Substitutions in a nanobody against Prevotella RelE

The target is the addiction module toxin RelE from Prevotella.

Target sequence: MKWNVEFTKEFLRMAKPLWKRYRSLMDDLDEFRKSLTDDPFQGVVLQPGIRKIRMAIKSKGGGKSKGARIITLTFAVDEEKAKVVLLLIYDHNQADTVDRKMVKIVAQRLGYDVDDLQDEGKTK

Starting nanobody, numbered sequentially along the chain: QVKLQESGGGLVQPGESLTLSCAVSVRTLSIDVMGWYRQAPGKQREMVASINRNGSAIYLDSVKGRFTVSRDNTKNTVKLQMNSLKPEDTAIYYCNAWFTRRDLASLYWGQGTQVTVSS

This is the structural model for those sequences.
């Protein structure tokens, strides 16, 4: 099963300062997107359908632990309409926790009701 | 559905110039940022230049002052003027573009065009 992977406008807005700093970022994102088409159930579950996934930024160094954090929304209507939407991206150094209001706003624009994001994802 | 097509690559001597062009086949989507990337044999693909809708551009340090990116928002094209070419500029050059629709964004890549600067 191949998952359809999309991005949000907010993801793009957040990615722009990162790719100015890290030359590999677009290549890293393309590899990451391909990995999600095969398996979107990576990282830590923040709540049903919402995950936080670590991505290495090759030009930054330090592997996944010092790389980017990506917030995803995963949902499937059926096997032919499985979708992963990359909602937000941020550098590990920018925050230990995700901005819950932004996750809710972006998810709600896609029609997903995220009523309770008080439990933050735990790093495995 | 969306296609990006690069043109303008070729074989040149050091110090010569090339202009790469990238045409986008779809007129109905909003295009946010467009860019040029390159991949030399055995290396990772890296950003060469990026240009926002308003014309603001950023460049790889090693090409600043030699390369200029520009875009024509009415024709949905992006160009890369490459002056003072060096052998280390040899690579496959890819254009890409971020498209937006409502609250979504999508990244598309071209197929690439070869630029070879003889050593």

All structures and changes in binding described here are computed predictions, and none has been confirmed by measurement.

1. Problem: The starting nanobody is our reference. In its CDR3 loop, Arg102 makes a backbone hydrogen bond to target Lys9, and Leu104 rests against target Leu110. Are Arg102 to Lys and Leu104 to Val together expected to enhance or reduce affinity? Solution: They are expected to reduce it greatly. The variant has no reliably modelled binding position, and this trial cannot divide the blame between the substitutions. Neither is kept.

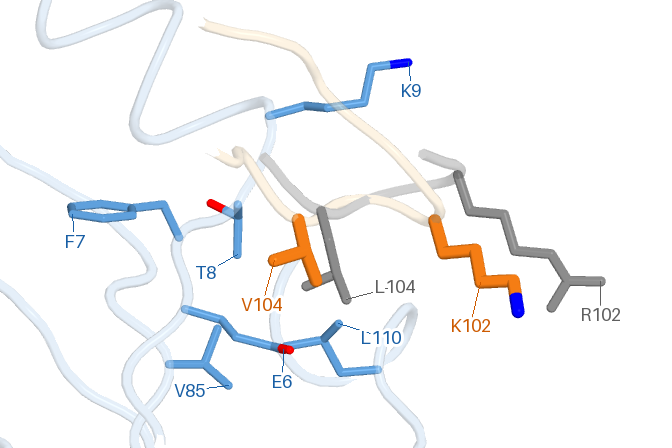
Arg102 to Lys and Leu104 to Val on the reference pose near target Lys9 and Leu110, with old side chains gray, new ones orange and target residues blue. Here and below, any dashes link polar atoms that lie close in one sampled model; the description keeps to bonds found in a majority of the models.

2. Problem: Thr100, in CDR3, lies against target Lys9. What is your verdict on Thr100 to Ser: a help, a hindrance or neither? Solution: A large predicted hindrance, with no convincing placement on the target. Serine keeps the hydroxyl but lacks threonine's methyl group, which may support the loop's shape or its fit against Lys9. Threonine stays.

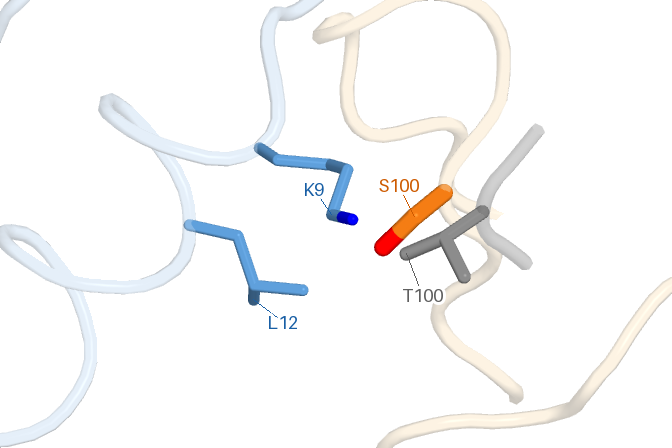
Thr100 to Ser on the reference pose, with target Lys9 and Leu12.

3. Problem: CDR3 residue Leu104 touches Leu110, on a target helix. How is predicted binding affected by Leu104 to Phe? Solution: Very negatively, and the arrangement of the complex becomes uncertain. Both side chains are hydrophobic, so the likely difficulty is shape: a rigid ring may not fit where branched leucine does. The reference is unchanged.

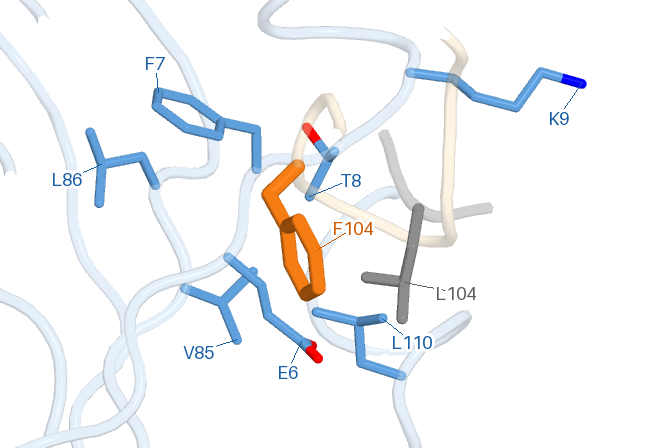
Leu104 to Phe on the reference pose, with target Thr8, Val85 and Leu110.

4. Problem: Asp32, in CDR1, touches target Leu12 and forms a salt bridge with target Lys16, while binder Thr100 meets target Lys9. With Asp32 to Ile and Thr100 to Val, is the nanobody predicted to bind more tightly or more loosely? Solution: Far more loosely, with no dependable model of the complex. Isoleucine cannot make the salt bridge and valine lacks threonine's hydroxyl. Either loss could matter, and both substitutions are dropped.

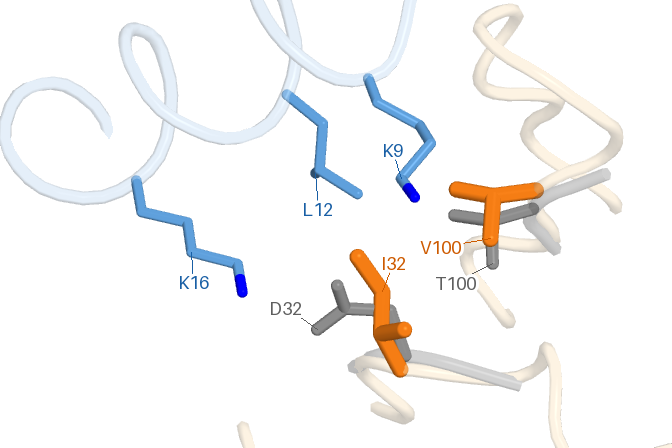
Asp32 to Ile and Thr100 to Val on the reference pose, with target Lys9, Leu12 and Lys16.

5. Problem: Take Arg102 to Lys alone, at the CDR3 residue whose backbone bonds to target Lys9. Would this variant lose grip on the target? Solution: Yes, its predicted grip loosens sharply and its placement is unreliable. This substitution could therefore account for trial 1 by itself. Lysine preserves both the charge and the backbone, so the contact does not explain the loss. Arginine stays.

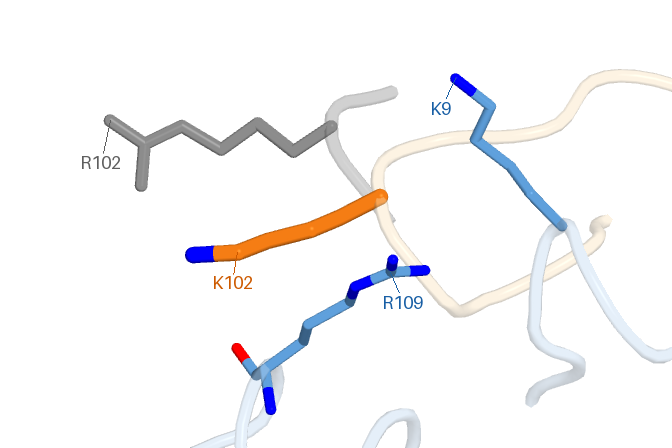
Arg102 to Lys on the reference pose, with target Lys9 and Arg109.

6. Problem: In CDR3, Thr100 contacts target Lys9 and Leu104 contacts target Leu110. Are Thr100 to Ile and Leu104 to Gly together expected to raise or lower affinity? Solution: They are expected to lower it steeply, leaving no trustworthy binding position. Isoleucine trades a hydroxyl for bulk, while glycine removes a hydrophobic side chain and makes the loop more flexible. Their effects cannot be separated, and neither is retained.

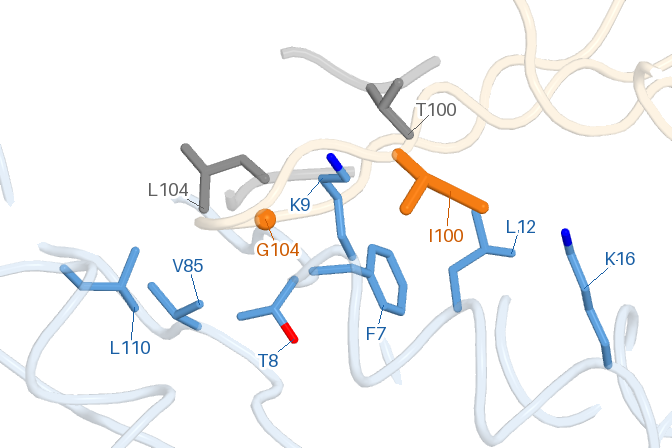
Thr100 to Ile and Leu104 to Gly on the reference pose, with target Lys9, Leu12 and Leu110.

7. Problem: Asn96, at the base of CDR3, only grazes target Met26. Would you call Asn96 to Gln a help, a hindrance or neither? Solution: A major hindrance in the prediction, which finds no clear way to seat the binder. So faint a contact hardly explains this, though the longer side chain might disturb the base of the loop. We keep asparagine.

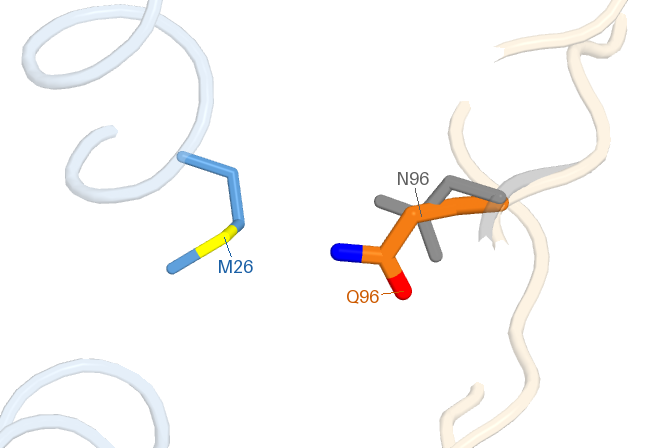
Asn96 to Gln on the reference pose, with target Met26.

8. Problem: CDR3 residue Ala105 forms a backbone-to-backbone hydrogen bond with Phe7, on a target strand, and nestles against target Phe7 and Leu12. What does Ala105 to Met do to predicted binding? Solution: It weakens it severely, and no credible complex emerges. Paired backbones lie close together, probably leaving too little room for methionine. The substitution is discarded.

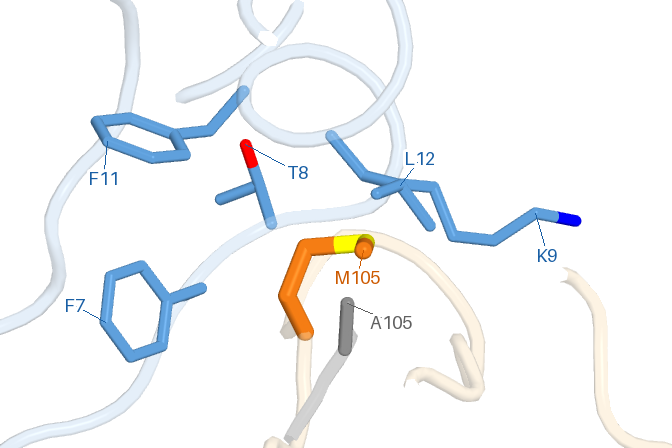
Ala105 to Met on the reference pose, with target Phe7, Phe11 and Leu12.

9. Problem: Ile58, in CDR2, leans on Lys20 of a target helix. Relative to the reference, is the Ile58 to Arg variant a tighter or looser binder? Solution: It is predicted to be much looser, with its position in doubt. Arginine brings a long, positively charged side chain beside a lysine, so repulsion or crowding is a plausible cause. The reference stands.

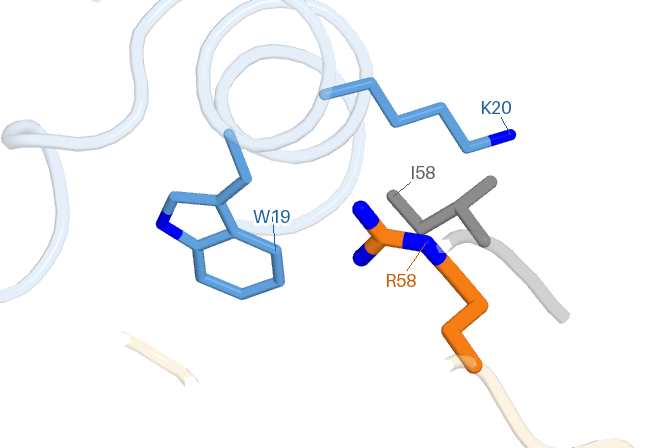
Ile58 to Arg, with target Trp19 and Lys20.

10. Problem: Return to CDR3 residue Ala105, paired with the backbone of target Phe7 and touching target Leu12. Would Ala105 to Trp cost the binder its grip? Solution: Yes, the computed grip is far weaker, and the binder has no well-defined place on the target. As with methionine, hydrophobic character seems unable to make up for excess size. Alanine remains.

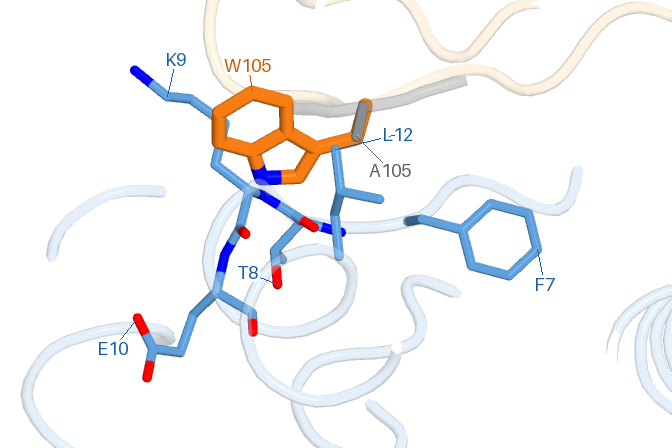
Ala105 to Trp on the reference pose, with target Phe7, Lys9 and Leu12.

11. Problem: Consider again CDR2 residue Ile58, which rests on target Lys20. Is Ile58 to Ser expected to enhance or reduce affinity? Solution: It is expected to enhance it. Ser58 still touches Lys20, and binder Trp98 gains a contact with target Leu29. A small, uncharged side chain may let the nanobody settle more comfortably, a reading that also fits the arginine result. This variant becomes the reference.

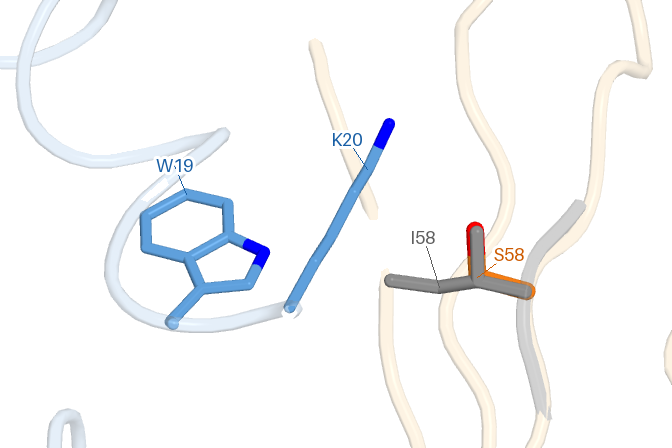
Ile58 to Ser, with target Trp19 and Lys20.

12. Problem: In this reference, CDR3 residue Leu104 only brushes target Glu6, Phe7, Thr8, Lys9 and Leu110. What is your verdict on Leu104 to Trp? Solution: A predicted hindrance. Trp104 lies against a different patch, target Phe41 and Thr74, and binder Glu46 loses its contact with target Arg23. The large ring system probably fits the original site poorly, displacing the binder. Leucine is retained.

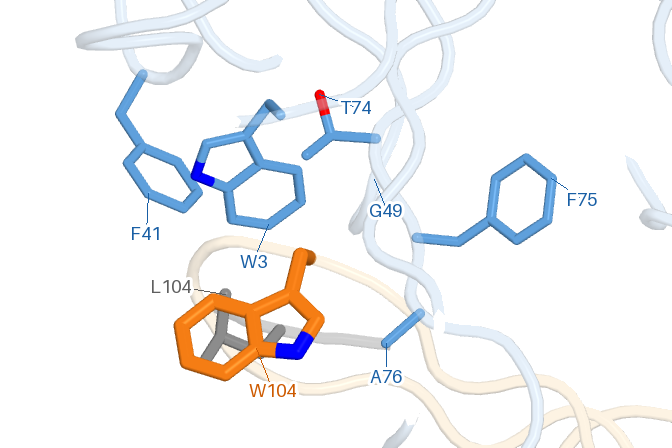
Leu104 to Trp with the old binder laid onto the new pose, near target Phe41 and Thr74.

13. Problem: Leu107, in CDR3, touches target Met26 and hydrogen-bonds through its backbone to target Arg33. How is predicted binding affected by Leu107 to Phe? Solution: Very positively. Phe107 keeps both interactions and also packs against target Phe7, Leu29, Asp30 and Arg33, while binder Trp98 picks up target Phe11. The ring appears to fill a partly hydrophobic space between strand and helix that leucine leaves open. Phe107 joins Ser58 in the reference.

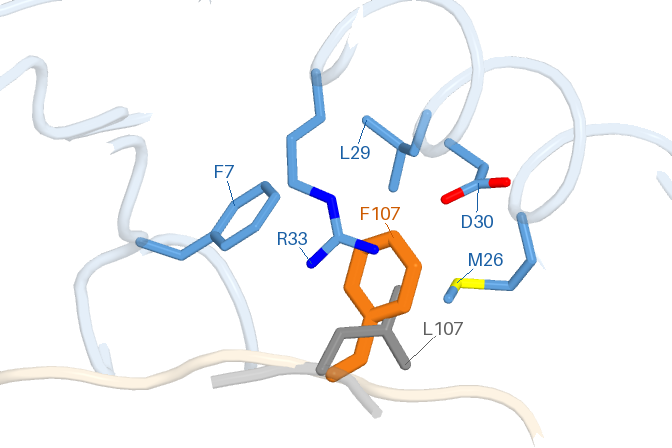
Leu107 to Phe, with target Phe7, Met26, Leu29, Asp30 and Arg33.

14. Problem: CDR3 residue Leu104 now sits against target Leu110. Is the Leu104 to Pro variant predicted to be a tighter or looser binder? Solution: Much looser. The nanobody docks differently, with Pro104 against target Trp3, Phe41, Thr74 and Phe75. Proline restricts the backbone, and may distort the stretch where binder Asp103 and Ala105 bond to the target's main chain. The reference keeps leucine.

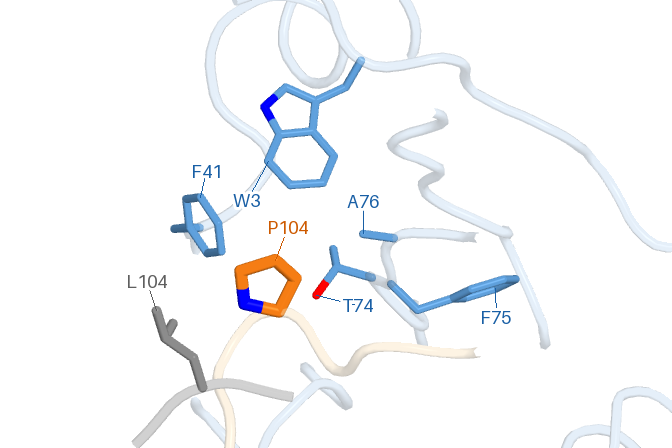
Leu104 to Pro with the old binder laid onto the new pose, near target Trp3, Phe41, Thr74 and Phe75.

15. Problem: In CDR3, Asn96 lightly touches target Met26, and Ala105 both contacts target Phe7 and bonds to its backbone. With Asn96 to Asp and Ala105 to Ser, would the binder lose grip? Solution: Yes, its predicted grip loosens greatly, and the complex cannot be modelled with confidence. A new charge and a new hydroxyl both arrive near hydrophobic target residues, so either could be responsible. Neither is carried forward.

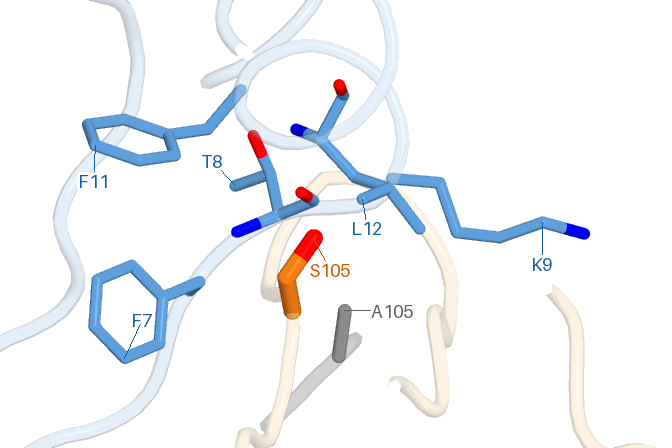
Ala105 to Ser on the reference pose, with target Phe7, Phe11 and Leu12.

16. Problem: Now take Ala105 to Ser alone, at the same CDR3 position against target Phe7. Is it expected to enhance or reduce affinity? Solution: It is expected to reduce it greatly, again with no secure placement. Serine suffices to explain trial 15, leaving the effect of Asp96 unknown. Together with methionine and tryptophan, this suggests a snug, nonpolar site with room for only a methyl group. Alanine stays.

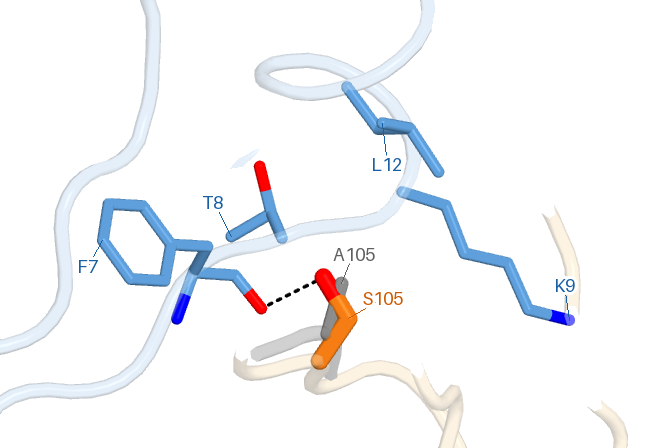
Ala105 to Ser, with target Phe7, Thr8, Lys9 and Leu12.

17. Problem: In CDR3, Asp103 makes a backbone-to-backbone hydrogen bond with target Lys9, and Ser106 just reaches target Phe7 and Arg33. Are Asp103 to Glu and Ser106 to Asn together a help, a hindrance or neither? Solution: A predicted help. Glu103 keeps the backbone bond and contacts target Arg109. Asn106 rests on target Phe7 and hydrogen-bonds to target Arg33 and the backbone of target Val5, although binder Arg102 loses its bond to Lys9. The longer polar side chains may reach partners more easily, but neither can be credited alone. Both are kept.

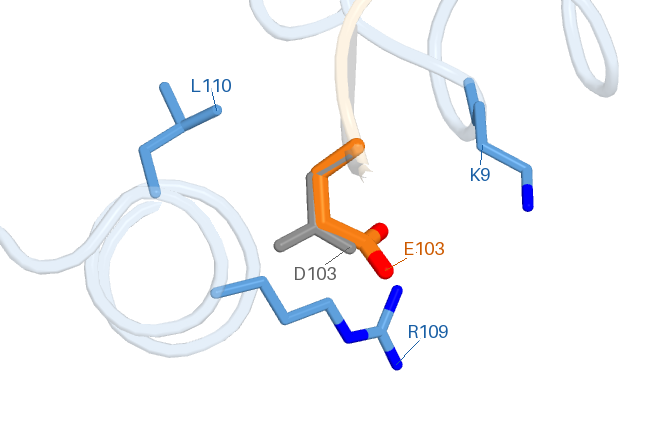
Asp103 to Glu, with target Lys9, Arg109 and Leu110.

The best design carries Ile58 to Ser, Asp103 to Glu, Ser106 to Asn and Leu107 to Phe. Its interface is confidently modelled, and it is predicted to bind far better than the starting nanobody.

Final sequence: QVKLQESGGGLVQPGESLTLSCAVSVRTLSIDVMGWYRQAPGKQREMVASINRNGSASYLDSVKGRFTVSRDNTKNTVKLQMNSLKPEDTAIYYCNAWFTRRELANFYWGQGTQVTVSS

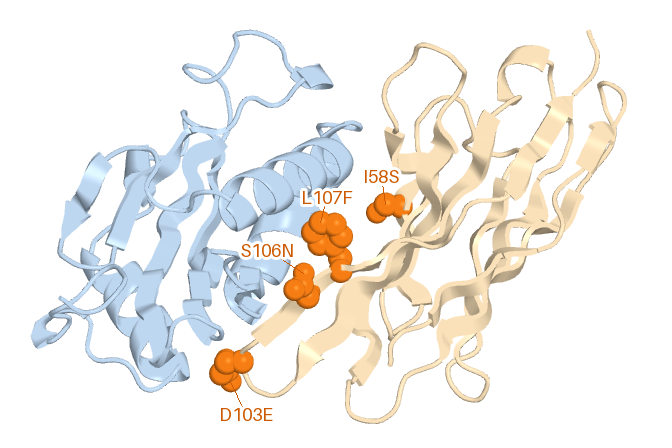
The whole final complex, with the target pale blue, the binder pale orange and side chains that differ from the start as orange spheres.

What does this target want from a binder? The predictions favor a CDR3 that bonds to the backbone of target Phe7 and Lys9 through binder positions 105 and 103. Beside it, they favor aromatic residues against the hydrophobic surface around target Phe7 and Met26: phenylalanine at 107 gives the largest gain, and Trp98, though never varied, also covers target Phe11, Leu12 and Trp19. Near target Lys20, they favor small, neutral serine at 58, and near target Arg109 and Arg33, the polar pair Glu103 and Asn106. Salt bridges complete the modelled interface, joining binder Asp32 to target Lys16, binder Glu46 to target Arg23, and binder Arg45 to target Asp27 and Asp30.

The predictions argue against anything larger than alanine at binder position 105, aromatic rings or proline in place of Leu104, and arginine at 58. They also favor leaving binder Asn96, Thr100 and Arg102 as they are, since even a conservative substitution at each brings a large predicted loss.